Talk notes: a nanobody against a bacterial cupin, one mutant at a time

Our target today is a cupin from Bacteria, a member of a family known for its beta-barrel fold, and the sequence shown may be just one domain of the protein. The binder is a nanobody, a single antibody domain that reaches its target mainly through three loops, CDR1, CDR2 and CDR3.

Target sequence: MNDVVSPAIIAASLTEYWSPKVVAELDDSYVKVAKVLGTLVWHHHEFEDELFYILKGSLTIEMEKRTVVLQQGDSFVVPKGVRHNPIAAEECHIMLIERKSTLHTGDKQTEKTRSLAEQLTPVK

Starting binder sequence: EVQLAESGGGLVEPGGSLRLSCAASGRTSNIYLMGWGRQAPGKQRELVATISKKGTAAYVDSVKGRFTISRDNAKNTVYLQMNSLKPEDTAVYYCNARSKVDTYGAESSWGQGTQVTVSS

Predicted complex (target, then binder):
């Protein structure tokens, strides 16, 4: 039996943008939260679907064939293999569900890339 | 239909400065984000700075501390102050505007671009 988690409270406590933190496990996936602003990078996840859920604010997900804008309470699954770039005009809090192997910058190594160990480090 | 008109590009020496301007006209009421992208020869266009209607600015790491984006809402104009320019900043710089088109949809508009060359 796991403890009760508040993804919204944990996301609000984060101090670094684009630095996902694991808040729960579900089978072979992690539930993560992040605080985001501005743009990440165009990337894809060859083997992992990625579910976005908006805890607060709004997130634009730009894809090659379409662009979607998610509001608080919305969710969207970016399928494996689909190139995309998330963009937040204002500070946005998101929850992610994705396989444990997933890096948030996908196939790209950037200064925003965070290792699995960094993502598992507890939020103070 | 949003029209974007850029100006301010040019040739500068390393360490120099330029200020880019972009005026937006047309259907500007649905714009929720403006910004600047750049495309160097042989590379994909990348956003480098964004600014929201409220004035919230964000930058990619490669320009943070050197570039400043600002906005004059009365003129529907955004500016990019580029300081401490480096040869790797050489690119065509494009103004960008993002507009909502329906409940979940958005579209992006790009200007024609202005050349910035940083060279001795």
């Amino acid at each position: 039996m796991n403890d009760v988690v508040s993804p919204a409270i944990i996301a609000a406590s984060l101090t670094e943008y684009w630095s996902p933190k694991v808040v729960a496990e579900l089978d072979d996936s992690y539930v993560k939260v992040a605080k985001v602003l501005g743009t990440l990078v165009w990337h894809h996840h060859e083997f992992e679907d990625e579910l976005f859920y908006i805890l607060k604010g709004s997130l634009t997900i730009e894809m090659e064939k379409r662009t979607v804008v998610l509001q608080q309470g919305d969710s969207f699954v970016v399928p494996k293999g689909v190139r995309h770039n998330p963009i937040a005009a204002e500070e946005c809090h998101i929850m992610l569900i994705e396989r444990k192997s997933t890096l948030h910058t996908g196939d790209k190594q950037t200064e925003k890339t965070r290792s699995l160990a960094e993502q598992l480090t507890p939020v103070k | 239909e949003v029209q974007l008109a850029e100006s301010g590009g040019g040739l500068v020496e390393p360490g120099g400065s330029l200020r880019l301007s972009c005026a937006a006209s047309g259907r500007t009421s649905n714009i929720y984000l403006m910004g600047w992208g750049r495309q160097a020869p042989g590379k994909q266009r990348e956003l480098v700075a964004t600014i929201s209607k409220k004035g919230t600015a964000a930058y990619v790491d490669s320009v943070k501390g050197r570039f400043t984006i600002s906005r004059d809402n009365a003129k529907n104009t955004v500016y990019l102050q580029m300081n401490s320019l480096k040869p790797e900043d050489t690119a065509v710089y494009y103004c960008n505007a993002r507009s909502k088109v329906d409940t979940y949809g958005a579209e992006s508009s790009w200007g024609q671009g202005t050349q910035v060359t940083v060279s001795s």

Residues are numbered sequentially along each chain, so the binder numbers are not standard antibody numbers. Every structure and every change in binding described here comes from a computer model judging predicted interfaces; nothing is measured at the bench, and whether any of these designs really binds is unknown.

Let's look at how the starting design sits. In CDR1, the binder's Tyr32 hydrogen-bonds to target Thr60, and Leu33 lies against target Ala89. In CDR2, Ser52 touches Ala89 and hydrogen-bonds to target Glu90. Lys54 and Thr56 also meet Glu90, Thr56 with a hydrogen bond of its own, while Thr56 and Ala58 rest on target Leu37. In CDR3, Arg98 forms a salt bridge with target Glu62 and covers Ile87, and Tyr104 pairs backbone to backbone with target Val69 while its side chain lies on Asp74. From the framework, Leu47 touches target Thr39, and Asp61 sits near Glu111, two negative charges close together. So the binder faces an acidic surface with small greasy patches. Each mutant below is built on the running best, which at first is this design.

1. The first mutant carries S52T in CDR2 and S108R in CDR3. Affinity annotation (S52T, S108R): a large predicted decline from the running best. The starting design stays. Before the change, the binder's Ser52 touches target Ala89 and hydrogen-bonds to Glu90, while Ser108 only grazes Glu62. Afterwards the model offers no dependable placement for either new side chain. Threonine keeps the hydroxyl but is bulkier, and crowding is one possible reason; we can't separate it from the effect of Arg108.

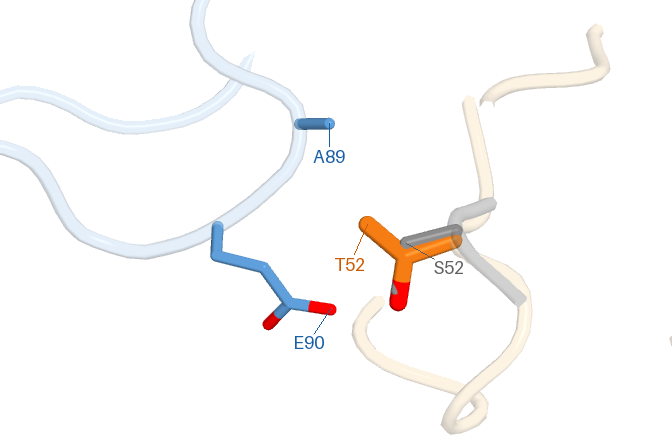
Close-up of S52T beside target Ala89 and Glu90, with the old side chain gray, the new one orange, the target's residues blue, and the variant laid onto the earlier design's pose. Only one of the repeated predictions is pictured each time, with dashes for its possible hydrogen bonds; the text counts only contacts that most of the models share.

2. The next mutant carries K54N in CDR2 and Y104H in CDR3. On the matter of K54N with Y104H, binding is predicted to suffer. We keep the starting design. Asn54 trades Lys54's contact with target Glu90 for a hydrogen bond to the same residue. His104 keeps the backbone pairing with target Val69 and hydrogen-bonds to Asp74, where Tyr104 had simply rested. Elsewhere, Tyr32 gains contact with Ala89 and Arg98 loses Ile87. Losing lysine's positive charge opposite Glu90 may contribute, though the new hydrogen bonds make this a hard result to read.

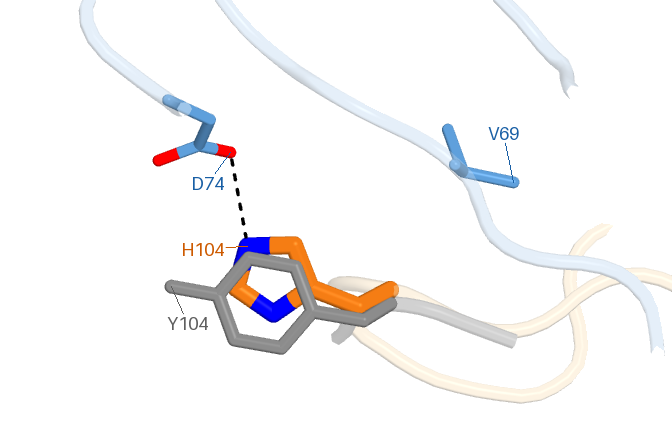
Close-up of Y104H beside target Val69 and Asp74.

3. Now a mutant with G105E and S108T, both in CDR3. The complex between the target and the G105E, S108T variant is predicted to bind more tightly than the running best, and it becomes the new running best. Gly105 barely reaches target Thr67 and Val69; Glu105 forms a salt bridge with target Arg66. Thr108 hydrogen-bonds to Glu62, which Ser108 only brushed. Leu47 also gains contact with Ile87, and Ala106 pairs backbone to backbone with Thr67. Opposite charges meeting at Arg66 plausibly help, but the two substitutions arrive together and share the credit.

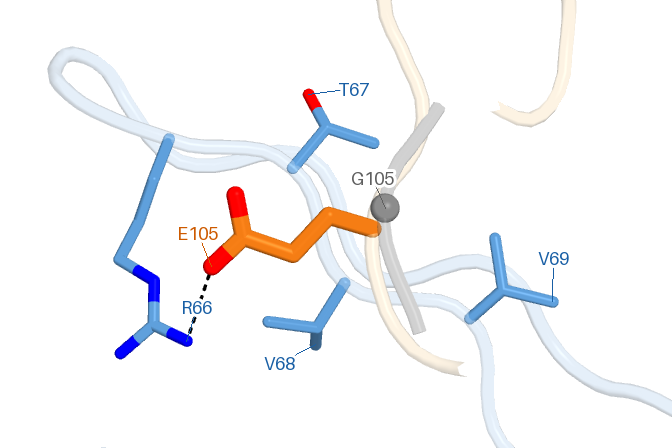
Close-up of G105E with target Arg66, Thr67, Val68 and Val69.

4. This mutant combines L33Y in CDR1, S52A in CDR2 and Y104Q in CDR3. Affinity annotation (L33Y, S52A, Y104Q): a large expected decline from the running best. It is set aside. In the running best, Leu33 covers target Ala89, Ser52 touches Ala89 and hydrogen-bonds to Glu90, and Tyr104 pairs with the backbone of Val69. None of the three replacements settles into a position we can trust. Alanine cannot supply the side-chain hydrogen bond that Ser52 gives Glu90, which may be part of the loss.

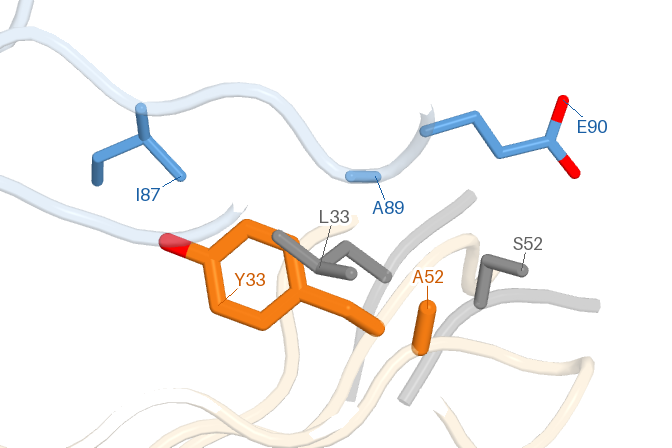
Close-up of L33Y and S52A with target Ile87, Ala89 and Glu90.

5. Here we have Y32M in CDR1 and E105I in CDR3. On the matter of Y32M with E105I, binding is predicted to suffer badly. The running best is unchanged. Tyr32 had hydrogen-bonded to target Thr60; Met32 only skims Thr60, Val69 and Ala89. Glu105 had held target Arg66 in a salt bridge; Ile105 has just faint contact with Thr67 and Val69. Both new side chains are greasy and replace polar partnerships, a likely reason for the drop, although we can't say which matters more.

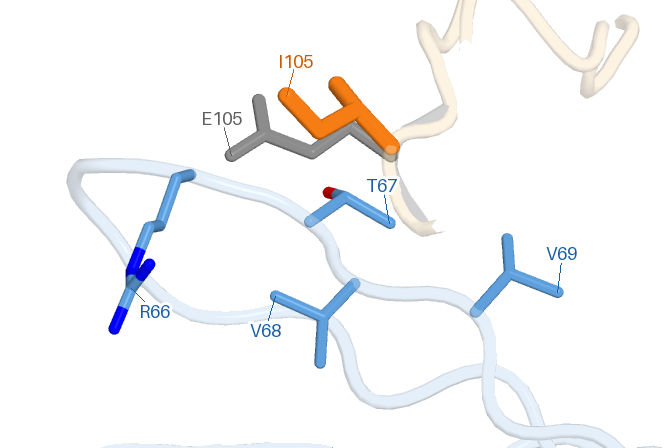
Close-up of E105I with target Arg66, Thr67, Val68 and Val69.

6. A four-part mutant: Y32Q in CDR1, S52K and T56S in CDR2, and T103V in CDR3. The complex between the target and the Y32Q, S52K, T56S, T103V variant is modelled as binding far less tightly than the running best. Nothing carries forward. The old side chains include three that hydrogen-bond to the target: Tyr32 to Thr60, and Ser52 and Thr56 to Glu90. Thr103 barely meets Val69. The model cannot place any of the four replacements reliably, so the contacts don't tell us which one does the damage. Notice that putting a positive lysine near Glu90 doesn't rescue the group.

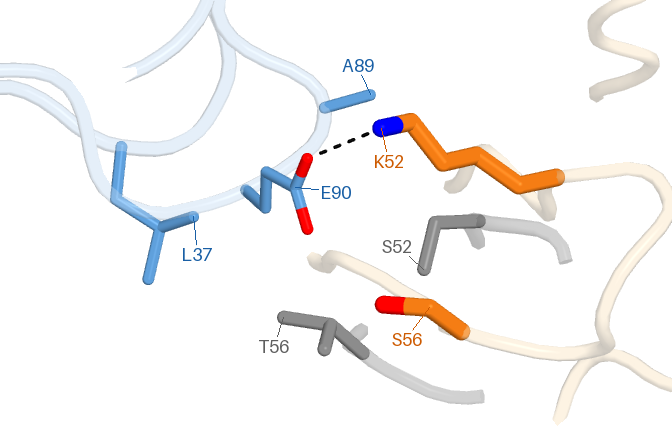
Close-up of S52K and T56S with target Leu37, Ala89 and Glu90.

7. Another four: K54R in CDR2, then K100Y, Y104R and T108S in CDR3. Affinity annotation (K54R, K100Y, Y104R, T108S): a predicted improvement over the running best. This mutant takes over as the running best. Arg54 keeps the contact with target Glu90. Tyr100 now covers Val69, where Lys100 had merely brushed Gln71. Arg104 retains the backbone pairing with Val69 and adds a salt bridge with Asp74. There are costs too: Ser108 loses the hydrogen bond to Glu62, Tyr32 swaps its hydrogen bond to Thr60 for plain contact, and Leu47 leaves Ile87. Ala106 gains contact with Thr67. The new charge pair at Asp74 is a plausible contributor, not a proven one.

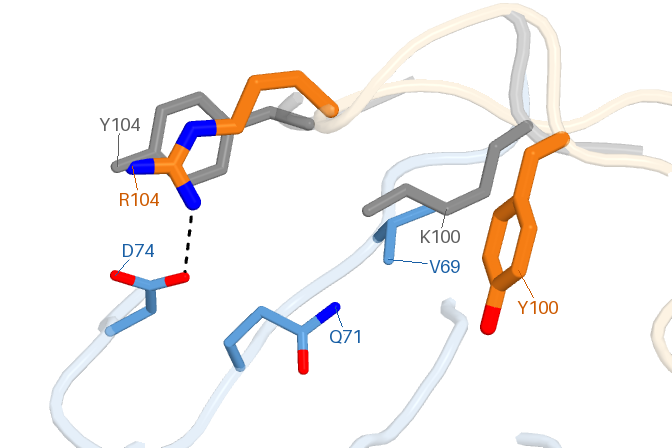
Close-up of Y104R and K100Y with target Val69, Gln71 and Asp74.

8. Next come R54G in CDR2, with R104G and S108A in CDR3. On the matter of R54G, R104G and S108A, binding is predicted to suffer heavily. The running best stands. Arg54 had lain against target Glu90, Arg104 had bridged to Asp74 while pairing with Val69's backbone, and Ser108 had only touched Glu62 lightly. No trustworthy arrangement emerges for the three new residues. Glycine has no side chain to offer, so two positive charges vanish from an acidic surface, which probably hurts.

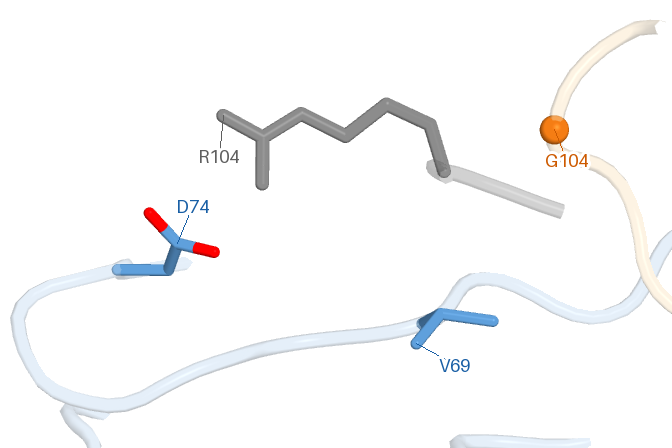
Close-up of R104G beside target Val69 and Asp74, with the variant laid onto the earlier design's pose.

9. This mutant has Y32R in CDR1, with R104G and A106Y in CDR3. The complex between the target and the Y32R, R104G, A106Y variant is predicted to bind far less tightly than the running best. We leave it behind. Tyr32 had rested on target Thr60, Arg104 had its salt bridge with Asp74, and Ala106 had paired with Thr67's backbone while touching its side. The replacements have no settled position. Removing the charged side chain opposite Asp74 may matter here, but so may the bulk of Tyr106, and the trial can't divide the blame.

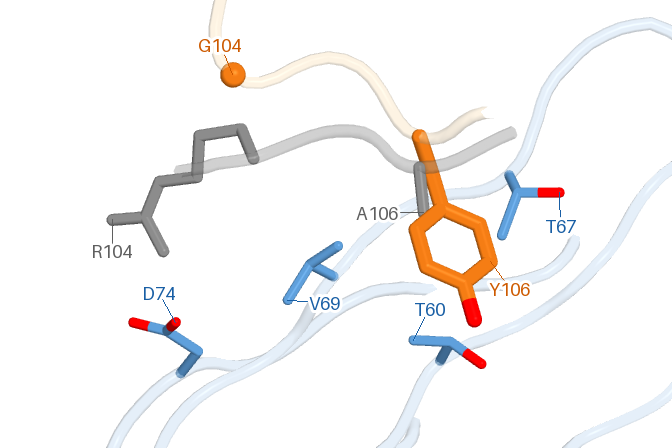
Close-up of A106Y and R104G with target Thr60, Thr67, Val69 and Asp74, with the variant laid onto the earlier design's pose.

10. Two CDR3 substitutions now, R104K and S108D. Affinity annotation (R104K, S108D): a large modelled decline from the running best. The running best holds its place. Lys104 reproduces what Arg104 does, both the backbone pairing with target Val69 and the salt bridge with Asp74. Asp108, however, puts a negative charge near target Glu62, which Ser108 had only grazed. Tyr32 recovers its hydrogen bond to Thr60 but gives up its packing there, and Ala106 loses contact with Thr67. Repulsion between Asp108 and Glu62 is the likeliest reason, though R104K isn't cleared.

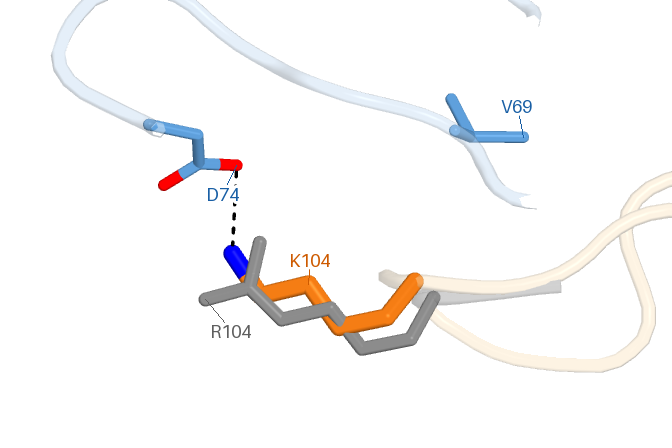
Close-up of R104K beside target Val69 and Asp74.

11. A pair again: L33Y in CDR1 and A106Q in CDR3. On the matter of L33Y with A106Q, binding is expected to suffer greatly. There is no change of running best. Leu33 had covered target Ala89, and Ala106 had paired with the backbone of Thr67 and rested against it. Neither Tyr33 nor Gln106 finds a placement we can rely on. Both newcomers are larger and more polar than what they replace, so a poor fit is a reasonable guess, no more.

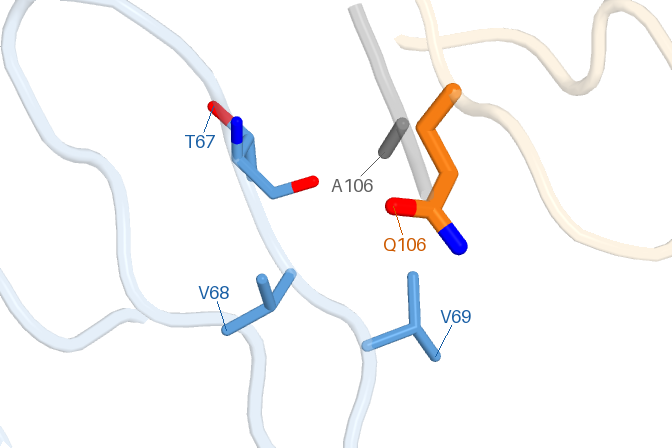
Close-up of A106Q with target Thr67, Val68 and Val69, with the variant laid onto the earlier design's pose.

12. Then S52D and A57I in CDR2, with R104Y in CDR3. The complex between the target and the S52D, A57I, R104Y variant is computed to bind far less tightly than the running best. It goes no further. Ser52 had touched target Ala89 and hydrogen-bonded to Glu90, Ala57 had scarcely met Leu37, and Arg104 had bridged to Asp74. The new side chains can't be placed with assurance. An aspartate at 52 would bring a negative charge towards Glu90, a plausible source of trouble, but R104Y also removes a favorable charge.

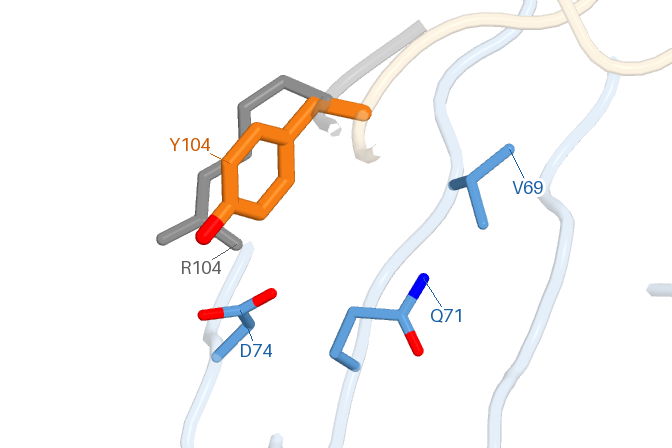
Close-up of R104Y with target Val69, Gln71 and Asp74.

13. This one carries T50R and T56N in CDR2, and R98E in CDR3. Affinity annotation (T50R, T56N, R98E): a large predicted decline from the running best. The running best remains. Thr50 had barely met target Gly38; Thr56 had touched Leu37 and Glu90, with a hydrogen bond to the latter; Arg98 had formed a salt bridge with Glu62 and covered Ile87. All three replacements lack a dependable position. Glu98 reverses the charge that faced Glu62, so repulsion is a fair suspect among three.

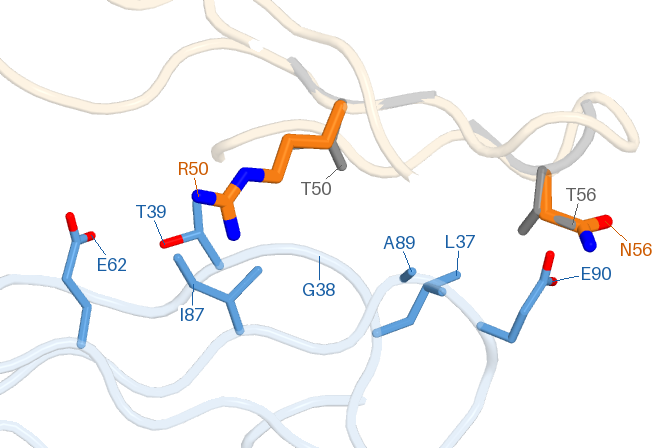
Close-up of T56N and T50R with target Leu37, Gly38, Thr39, Glu62, Ile87, Ala89 and Glu90, with the variant laid onto the earlier design's pose.

14. Three neighbors in CDR3: R98Y, V101L and D102N. On the matter of R98Y, V101L and D102N, binding is predicted to improve. This mutant becomes the running best. Tyr98 gives up Arg98's salt bridge with target Glu62 but hydrogen-bonds to that residue and lies on both Glu62 and Ile87. Positions 101 and 102 have no steady target contact before or after. Ser108 and Tyr32 gain hydrogen bonds, to Glu62 and Thr60, while Tyr32 and Ala106 lose packing and Glu105 loses its bridge to Arg66. Tyrosine's mix of ring and hydroxyl seems to suit this spot, but the other two substitutions can't be ruled out as contributors.

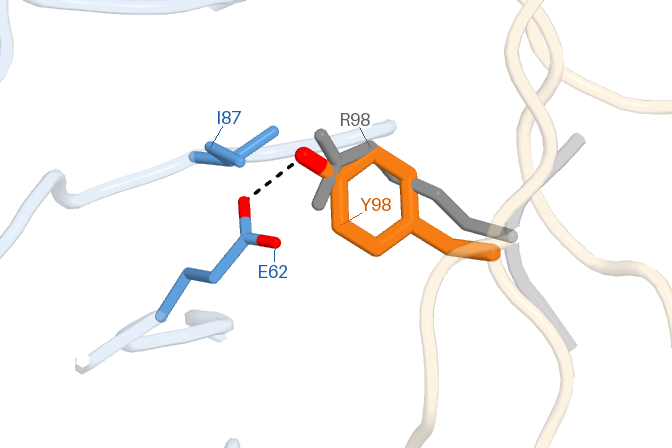
Close-up of R98Y beside target Glu62 and Ile87.

15. Now Y32R in CDR1, with Y98L and A106G in CDR3. The complex between the target and the Y32R, Y98L, A106G variant is predicted to bind far less tightly than the running best. It is dropped. Arg32 only skims target Ala89, where Tyr32 had hydrogen-bonded to Thr60. Leu98 moves onto Thr60, abandoning Glu62 and Ile87. Gly106 keeps the backbone pairing with Thr67. Leucine has no polar group for Glu62, and the lost hydrogen bonds at 32 and 98 together probably explain much of the fall.

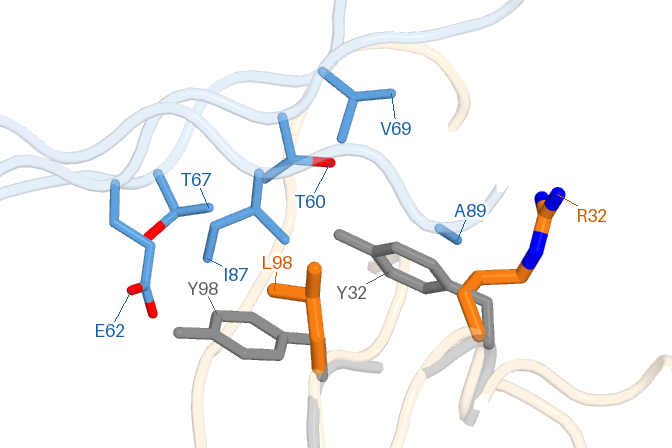
Close-up of Y98L and Y32R with target Thr60, Glu62, Thr67, Val69, Ile87 and Ala89.

16. Four substitutions: Y32I in CDR1, and T50R, S52I and R54T in CDR2. Affinity annotation (Y32I, T50R, S52I, R54T): a large expected decline from the running best. The running best is kept. The whole binder shifts on the target. Arg50 gains a salt bridge with Glu62, but Ile52 leaves Ala89 and Glu90 for Leu37 and Gly38, Thr54 loses both the packing and the salt bridge Arg54 had with Glu90, and Ile32 only rests on Thr60. Leu33, Leu47, Thr56 and Tyr98 all change partners. The lost polar contacts at Glu90 may outweigh the single new bridge.

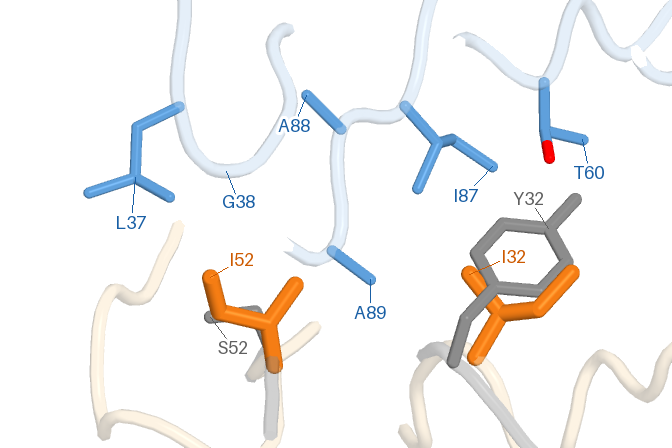
Close-up of S52I and Y32I with target Leu37, Gly38, Thr60, Ile87, Ala88 and Ala89, with the old binder laid onto the new pose.

17. Here we take Y32V in CDR1, T56S in CDR2 and Y98F in CDR3. On the matter of Y32V, T56S and Y98F, binding is predicted to suffer severely. Nothing is carried on. Again the binder shifts. Val32 touches target Ala89 instead of hydrogen-bonding to Thr60, Ser56 barely reaches Leu37, and Phe98 lies on Thr60 and Ile87 without a hydrogen bond to Glu62. Ser52 loses Ala89 and Glu90, and Arg54 its bridge to Glu90. New hydrogen bonds from Thr103's backbone to Gln71, and from Arg104's side chain to Val69's backbone, don't make up for it. Phenylalanine is tyrosine without the hydroxyl, so that missing group is a likely factor.

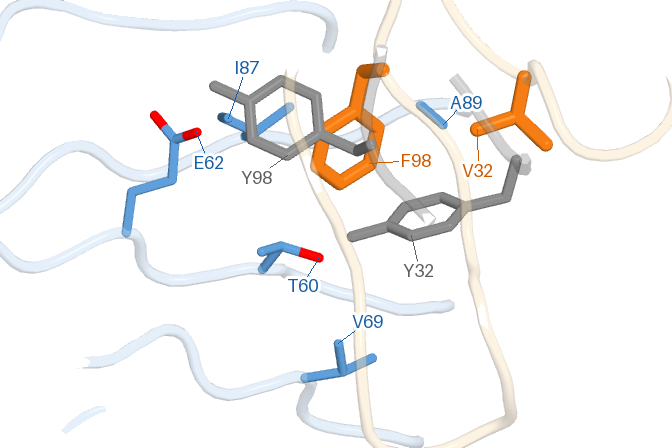
Close-up of Y98F and Y32V with target Thr60, Glu62, Val69, Ile87 and Ala89.

18. Another four: S52G, T56F and A58P in CDR2, and R104Q in CDR3. The complex between the target and the S52G, T56F, A58P, R104Q variant is modelled as binding less tightly than the running best. The running best stays. Gly52 has no steady target contact, Phe56 keeps only packing on Glu90, and Pro58 rests on Leu37 and Gly38. Gln104 keeps the backbone pairing with Val69 but not the salt bridge with Asp74, while Glu105 regains its bridge to Arg66. Neutral glutamine can't replace arginine's charge, one likely loss among several.

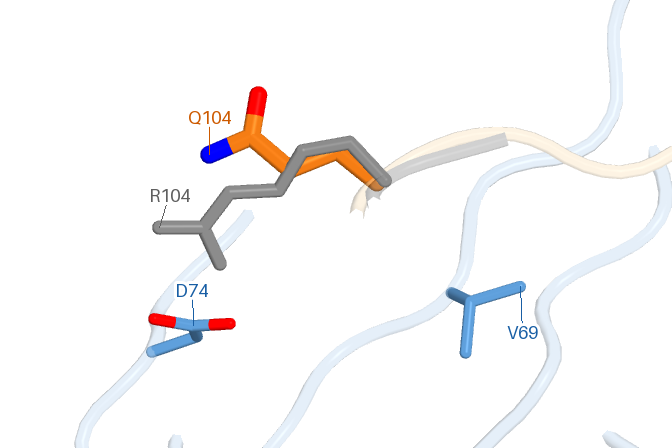
Close-up of R104Q beside target Val69 and Asp74.

That makes the mutant with R98Y, V101L and D102N the overall best, predicted to bind far better than the starting design.

Final binder sequence: EVQLAESGGGLVEPGGSLRLSCAASGRTSNIYLMGWGRQAPGKQRELVATISKRGTAAYVDSVKGRFTISRDNAKNTVYLQMNSLKPEDTAVYYCNAYSYLNTREAESSWGQGTQVTVSS

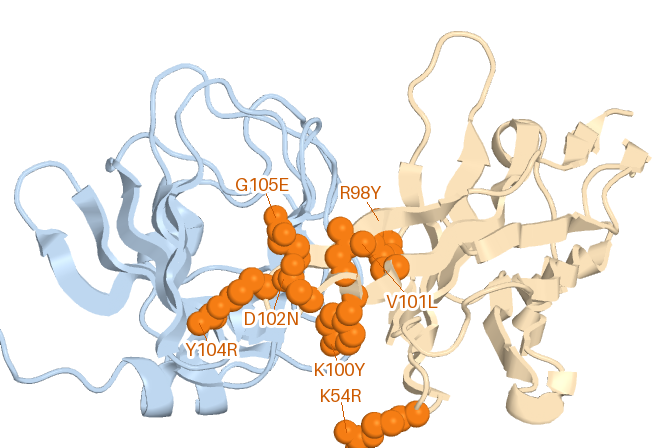
The whole final complex, with the target pale blue, the binder pale orange, and the side chains that differ from the start shown as orange spheres.

So what does this target want from a binder? Substitutions always arrive in groups, so these lessons are leanings, not proofs. The predictions favor tyrosine at binder position 32, by target Thr60: methionine, glutamine, arginine, isoleucine and valine all appear in losing groups. At 98, facing Glu62 and Ile87, they favor a ring with a hydroxyl; arginine serves earlier, while glutamate, leucine and phenylalanine accompany large losses.

Around target Glu90, they favor a small hydroxyl at 52, threonine at 56 and a long positive side chain at 54. Every alternative tried at 52 and 56 sits in a losing group. Leucine at 33 and alanine at 58 suit the greasy contacts with Ala89 and Leu37, and the larger residues tried there fare no better.

In CDR3, arginine at 104 pairs with Val69's backbone and answers Asp74's charge. Lysine makes the same contacts but was tested only beside a suspect aspartate. Tyrosine at 100 adds cover on Val69, and small alanine at 106 goes with the backbone pairing to Thr67. Glutamate at 105 can reach Arg66, though that bridge comes and goes. At 108, a small hydroxyl near Glu62 looks best.

What to avoid, on these predictions, is negative charge facing Glu62 or Glu90, greasy replacements for side chains that hydrogen-bond, and glycine where a charged side chain does the work. Nor does a new salt bridge guarantee a gain, as arginine at 50 shows, if the rest of the interface has to move.